Side-chain substitutions in a minibinder against a MazG-like protein

The target, a MazG-like nucleotide pyrophosphohydrolase family protein from Hungatella: MSSVKGILERASLDNVIACLLDEPEPVKGTIDVSEKAIENSYREFILELTHLYPGINKDDDELFDAVIKFAAILEEIYLKIGLIVGGKLDRELKEGEKILKDMAAAK

The starting binder, a 76-residue miniprotein: SNAERFKKFRESNTEKVLKFLAKVAKNGPDFDEIDDDDDDDDDEVSEGGLIIALFALLFFKIAQKFNDYFISFFLN

The site is mostly helical and largely nonpolar, edged by charged target residues such as Glu35, Lys58 and Glu75. Two binder helices lie against it. All structures and outcomes here are computed rather than measured. Each candidate carries substitutions in the current lead, which at first is the starting binder.

In silico, phenylalanine 59 to tryptophan with phenylalanine 66 to tyrosine should not alter affinity. The larger ring at 59 meets the same target residues, Tyr78, Ile81 and Gly82. Tyr66 keeps the target's Ile38 and Tyr78 but leaves Glu35. Neither substitution is kept.

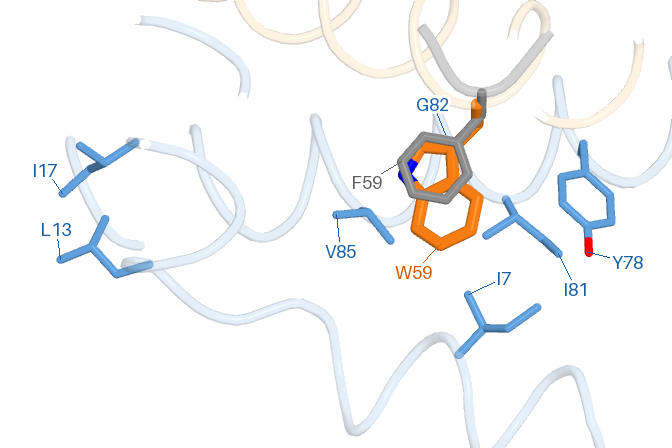
Phenylalanine 59 to tryptophan near target Tyr78, Ile81 and Gly82, with the old side chain gray, the new one orange and target residues blue. Throughout, dashed lines are the polar contacts of just the one model drawn; some don't hold up in repeat predictions, and the text doesn't count them.

Isoleucine 62 to lysine with phenylalanine 73 to tryptophan: predicted binding improves. Lys62 still rests on target Tyr78, as its long hydrocarbon stem allows. Trp73 keeps target Ile46, Thr50 and Lys58 and adds a backbone hydrogen bond to Lys58. The broader ring may cover this patch better, though either substitution could be responsible. This candidate becomes the current lead.

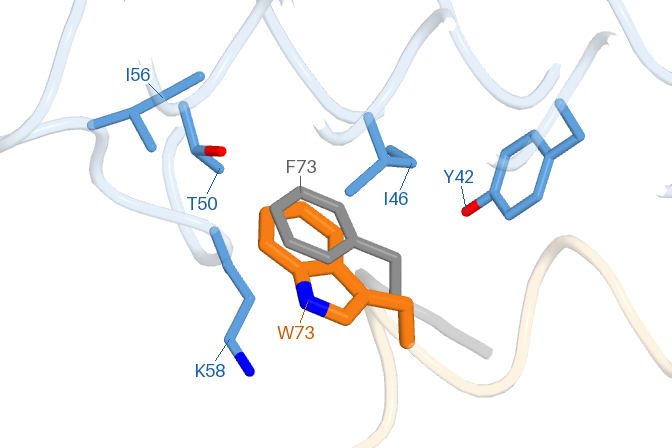
Phenylalanine 73 to tryptophan near target Ile46, Thr50 and Lys58.

As a variant of the current lead, arginine 5 to lysine, phenylalanine 70 to histidine and isoleucine 71 to leucine make an equally effective binder in the model. Lys5 keeps the salt bridge to target Asp65 and adds Asp61, while His70 gives up packing against target Tyr42 and Leu74. Leu71 preserves the old contacts. Gains and losses may cancel, and the lead stays.

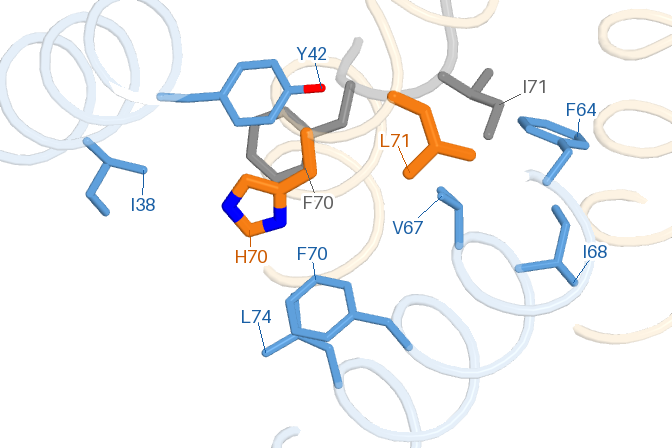
Phenylalanine 70 to histidine and isoleucine 71 to leucine near target Tyr42, Val67 and Phe70.

Isoleucine 52 to valine, phenylalanine 66 to isoleucine and phenylalanine 70 to leucine are worth a look, because they leave predicted binding unmoved. The shorter Val52 loses target Gly87. Ile66 trades target Glu35 for Leu74, and Leu70 trades Leu74 for Val67 and Ala71. Aromatic rings seem dispensable at 66 and 70, but nothing is carried forward.

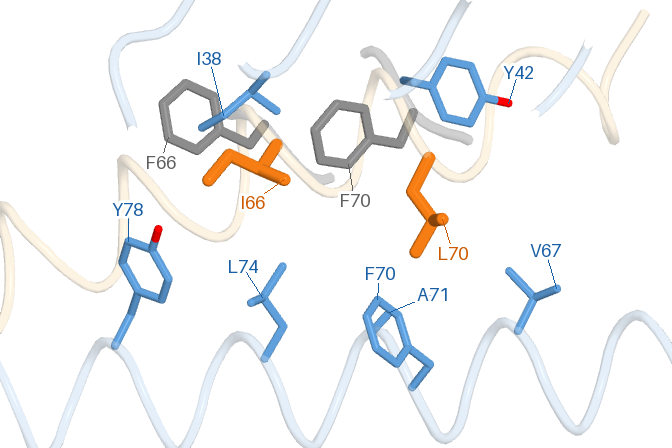
Phenylalanine 70 to leucine and phenylalanine 66 to isoleucine near target Ile38, Tyr42 and Leu74.

In silico, leucine 21 to phenylalanine with alanine 56 to isoleucine should lower affinity. Leu21 touches target Leu79, whereas Phe21 finds no stable partner. Ile56 reaches Leu79 as well as Leu83, and the binder's Phe20 shifts from Leu83 to Leu79. Extra bulk may crowd this patch, and the pair is dropped.

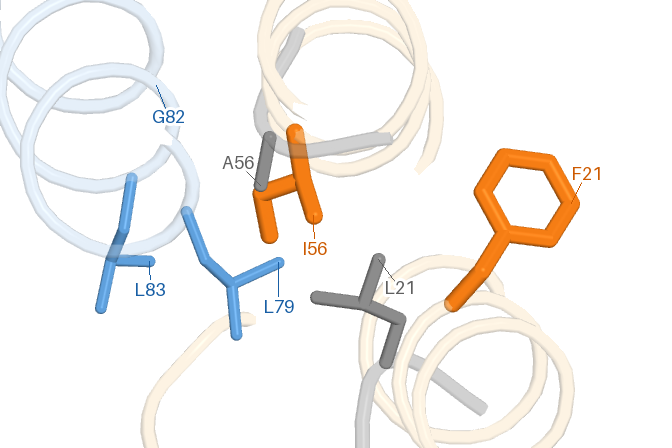
Alanine 56 to isoleucine and leucine 21 to phenylalanine near target Leu79 and Leu83.

Leucine 21 to methionine with leucine 58 to isoleucine: modelled binding holds steady. Flexible Met21 keeps target Leu79 and adds Leu83, but Ile58 loses target Leu20. The binder's Lys62 also forms a salt bridge to target Glu35, with no net benefit. The lead is unchanged.

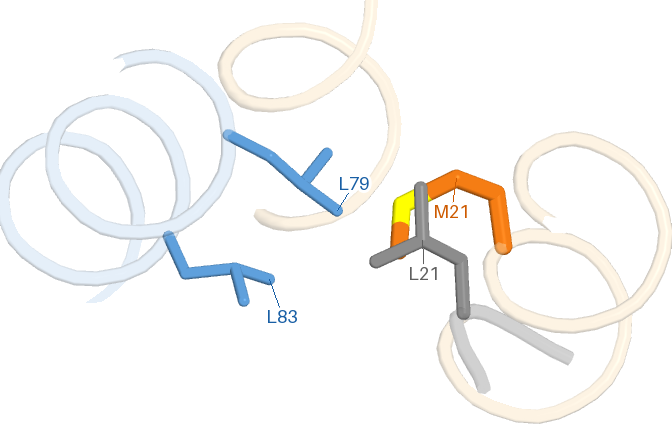
Leucine 21 to methionine near target Leu79 and Leu83.

As a variant of the current lead, lysine 62 to alanine with alanine 63 to valine is predicted to be a weaker binder. Ala62 no longer reaches target Tyr78. Val63 meets the same target residues as alanine, Leu74, Glu75 and Tyr78, but is bulkier and less suited to a helix. Either could be costly, and both are discarded.

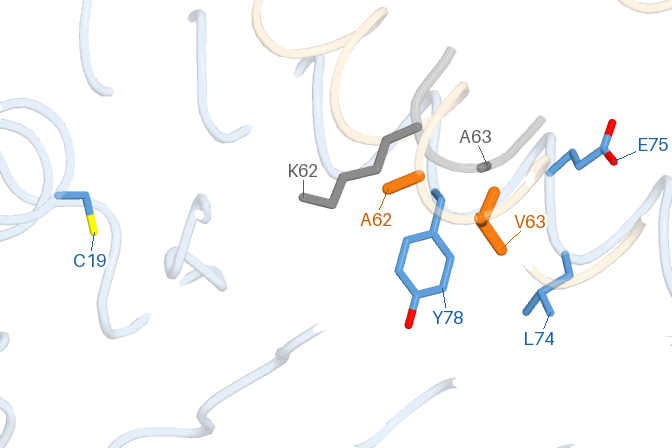
Alanine 63 to valine and lysine 62 to alanine near target Leu74, Glu75 and Tyr78.

Phenylalanine 59 to glutamine with phenylalanine 74 to aspartate merits a look, because it impairs predicted binding. Gln59 keeps target Tyr78 and Gly82 but loses Leu20, Ile81 and Val85. Asp74 hydrogen-bonds to target Lys58 through the backbone but abandons Leu63, Phe64 and Val67. Polar groups probably cover these oily patches poorly, and the lead stands.

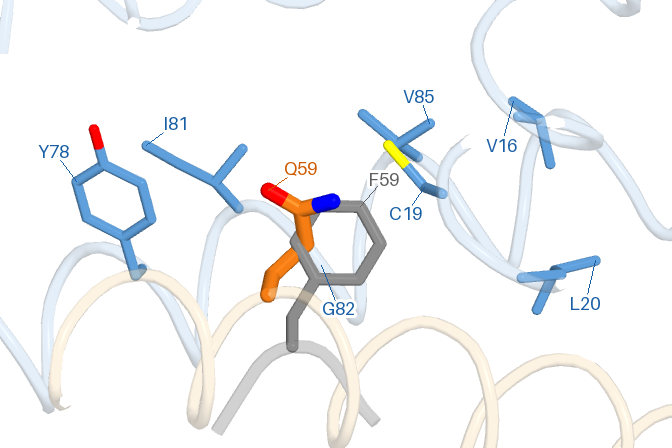
Phenylalanine 59 to glutamine near target Leu20, Tyr78, Ile81 and Val85.

In silico, asparagine 2 to phenylalanine, arginine 5 to phenylalanine and phenylalanine 6 to arginine should lower affinity sharply. Position 2 loses its hydrogen bond to the target's Lys58 backbone, and position 5 its salt bridge to Asp65. Arg6 leaves target Ile68 and pairs with Asp61, while the binder's Phe9 loses target Ala71, Ala72 and Glu75. The first helix appears unsettled, and the candidate is set aside.

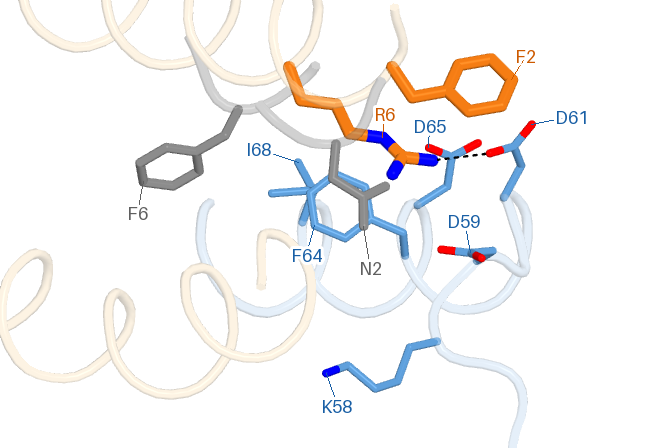
Phenylalanine 6 to arginine and asparagine 2 to phenylalanine near target Asp61, Phe64 and Ile68.

Asparagine 13 to isoleucine with phenylalanine 74 to leucine: computed binding stays level. Ile13 cannot keep the hydrogen bond to target Glu75 and only grazes it. Leu74 retains all the ring's target partners, Lys58, Leu63, Phe64 and Val67, suggesting that a nonpolar chain suffices here. Neither is adopted.

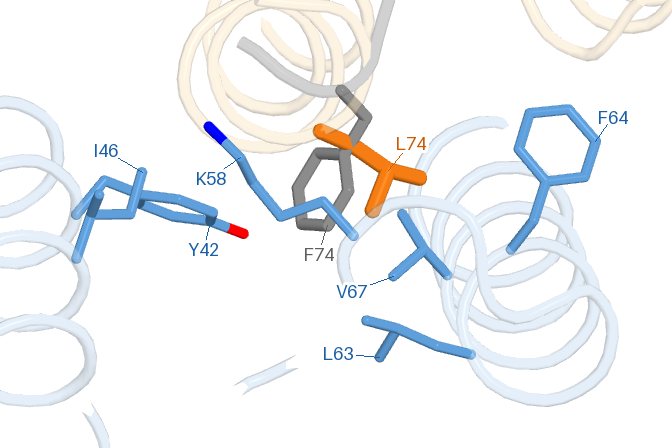
Phenylalanine 74 to leucine near target Lys58, Leu63, Phe64 and Val67.

As a variant of the current lead, phenylalanine 9 to tyrosine, phenylalanine 55 to isoleucine and tyrosine 69 to asparagine should bind about equally well. Tyr9 loses target Ala71 but hydrogen-bonds to Glu75. Ile55 exchanges target Leu20 for Gly82 and Val85, and Asn69 hydrogen-bonds to target Glu39 in place of packing against it. The new bonds may only repay the cost of displacing water, and the lead remains.

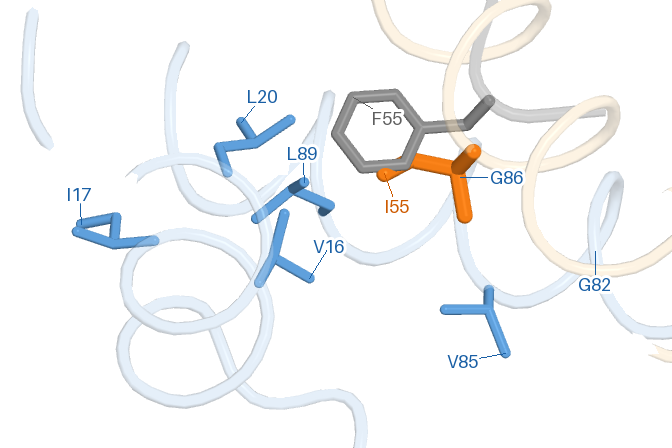
Phenylalanine 55 to isoleucine near target Leu20, Val85, Gly86 and Leu89.

Glycine 48 to alanine, phenylalanine 60 to proline and phenylalanine 70 to histidine deserve a look, because they greatly impair predicted binding. No reliable bound arrangement emerges, so new contacts cannot be read. In the lead, Gly48 skims target Asp90 and Phe60 rests on target Glu75. Since His70 was tolerated earlier, the likeliest cause is proline disrupting the second helix, though this is unproven. The candidate is dropped.

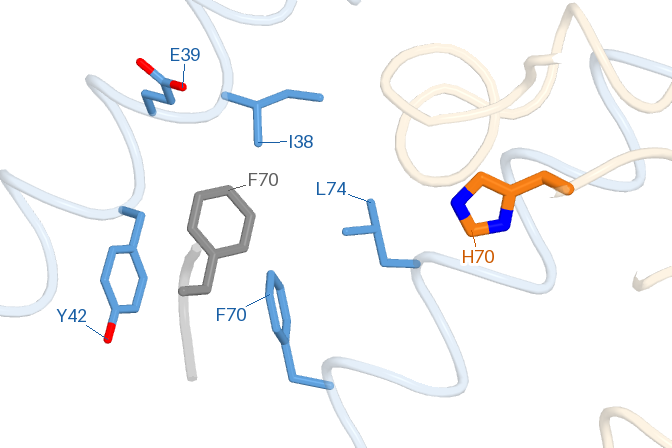
Phenylalanine 70 to histidine, laid onto the earlier design's pose, near target Tyr42, Phe70 and Leu74.

In silico, phenylalanine 6 to arginine, isoleucine 52 to valine and lysine 62 to glutamine should lower affinity substantially. Arg6 still touches target Ile68, but the binder's Phe9 again loses target Ala71 and Glu75. Gln62 leaves target Tyr78 and only brushes Glu35. Val52 loses target Gly87, as it did harmlessly before, so suspicion falls on Arg6 and Gln62. None is kept.

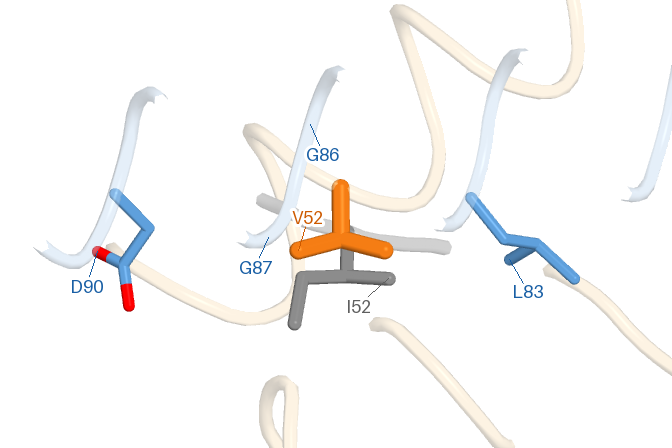
Isoleucine 52 to valine near target Leu83, Gly86 and Gly87.

Isoleucine 52 to valine, phenylalanine 70 to methionine and phenylalanine 74 to valine: predicted binding holds steady. Val52 behaves as before. Met70 keeps target Tyr42 and shifts toward Phe45, Ile46 and Val67. Val74 loses target Lys58 and Leu63 but holds Phe64 and Val67, perhaps the more important part of that patch. The lead is retained.

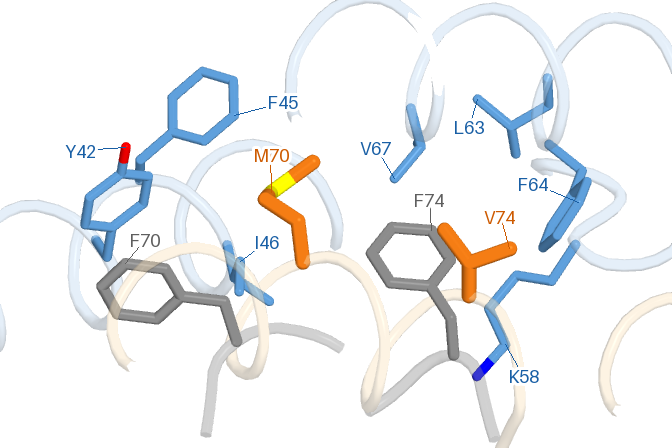
Phenylalanine 70 to methionine and phenylalanine 74 to valine near target Tyr42, Phe45, Phe64 and Val67.

As a variant of the current lead, asparagine 13 to serine, valine 17 to arginine and isoleucine 71 to valine give a comparable binder in the model. Ser13 preserves the hydrogen bond to target Glu75, and Arg17 still lies against target Leu79, presumably through its stem. Val71 keeps target Val67 but loses Phe64. These positions seem tolerant, and the lead stays.

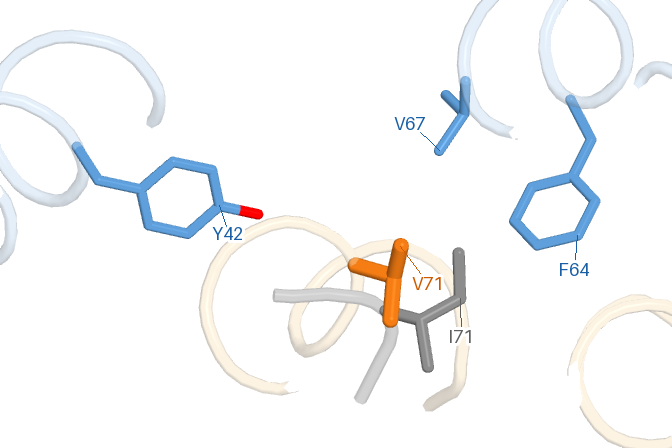
Isoleucine 71 to valine near target Phe64 and Val67.

Alanine 56 to asparagine with phenylalanine 74 to tyrosine is worth a look, because it severely impairs predicted binding. Asn56 adds target Leu79 and a hydrogen bond to the Leu83 backbone, but the binder's Phe20 and Leu21 lose their hold on those leucines. Tyr74 loses target Leu63 and Val67. Crowding at 56, a hydroxyl in the nonpolar patch at 74, or both could explain this. The pair is discarded.

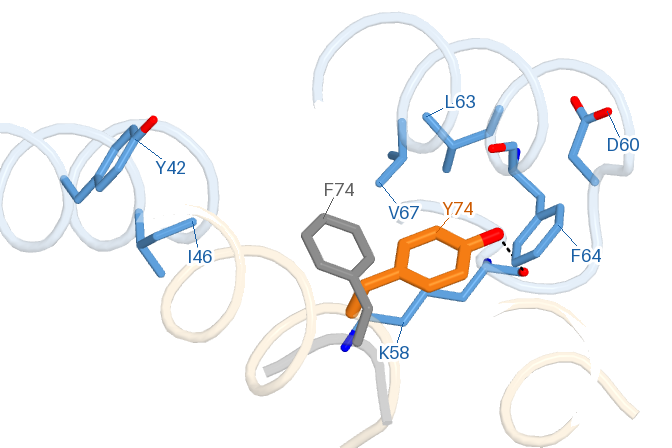
Phenylalanine 74 to tyrosine near target Lys58, Leu63, Phe64 and Val67.

In silico, tyrosine 69 to isoleucine, phenylalanine 70 to leucine and isoleucine 71 to methionine should raise affinity. Ile69 keeps target Glu39 and adds Tyr42, Leu70 trades target Leu74 for Val67, and Met71 extends beyond target Phe64 and Val67 to Ile68. The binder's Lys62 pairs with target Glu35, while Trp73 loses its backbone hydrogen bond. Leu70 and that salt bridge have each appeared without a gain, so the combined nonpolar fit may be what helps. This candidate becomes the current lead.

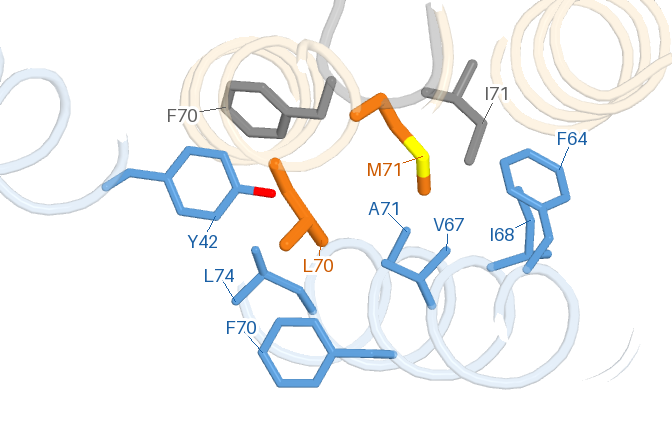
Phenylalanine 70 to leucine and isoleucine 71 to methionine near target Tyr42, Val67 and Ile68.

That lead is the best design overall, carrying Lys62, Ile69, Leu70, Met71 and Trp73. It is predicted to bind far better than the starting binder, with a confidently modelled interface.

The final binder: SNAERFKKFRESNTEKVLKFLAKVAKNGPDFDEIDDDDDDDDDEVSEGGLIIALFALLFFKKAQKFNDILMSWFLN

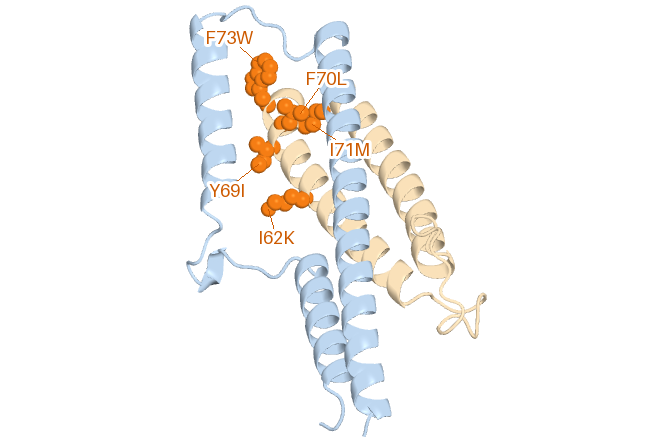
The final complex, with the target pale blue, the binder pale orange and side chains that differ from the start as orange spheres.

The predictions favor nonpolar coverage along the binder's second helix. Ile52, Phe55 and Phe59 cover the target from Tyr78 to Leu89, and Phe66 meets target Ile38 and Tyr78. Toward the helix end, they favor the combination of Ile69, Leu70 and Met71 against target Tyr42, Val67 and Ile68, tryptophan at 73 over target Ile46 and Thr50, and a nonpolar side chain at 74 on target Phe64 and Val67. Lysine suits 62, where it can lie on target Tyr78 and reach Asp32 and Glu35. On the first helix, they favor phenylalanine at 6, an aromatic ring at 9 and a positive charge at 5 facing target Asp65.

Since substitutions came in groups, the cautions are inferences. The predictions disfavor enlarging the alanines at 56 and 63, polar groups at 59 and 74, arginine at 6, loss of Lys62 and proline within the second helix. They favor preserving close nonpolar packing over trading it for an extra hydrogen bond or salt bridge.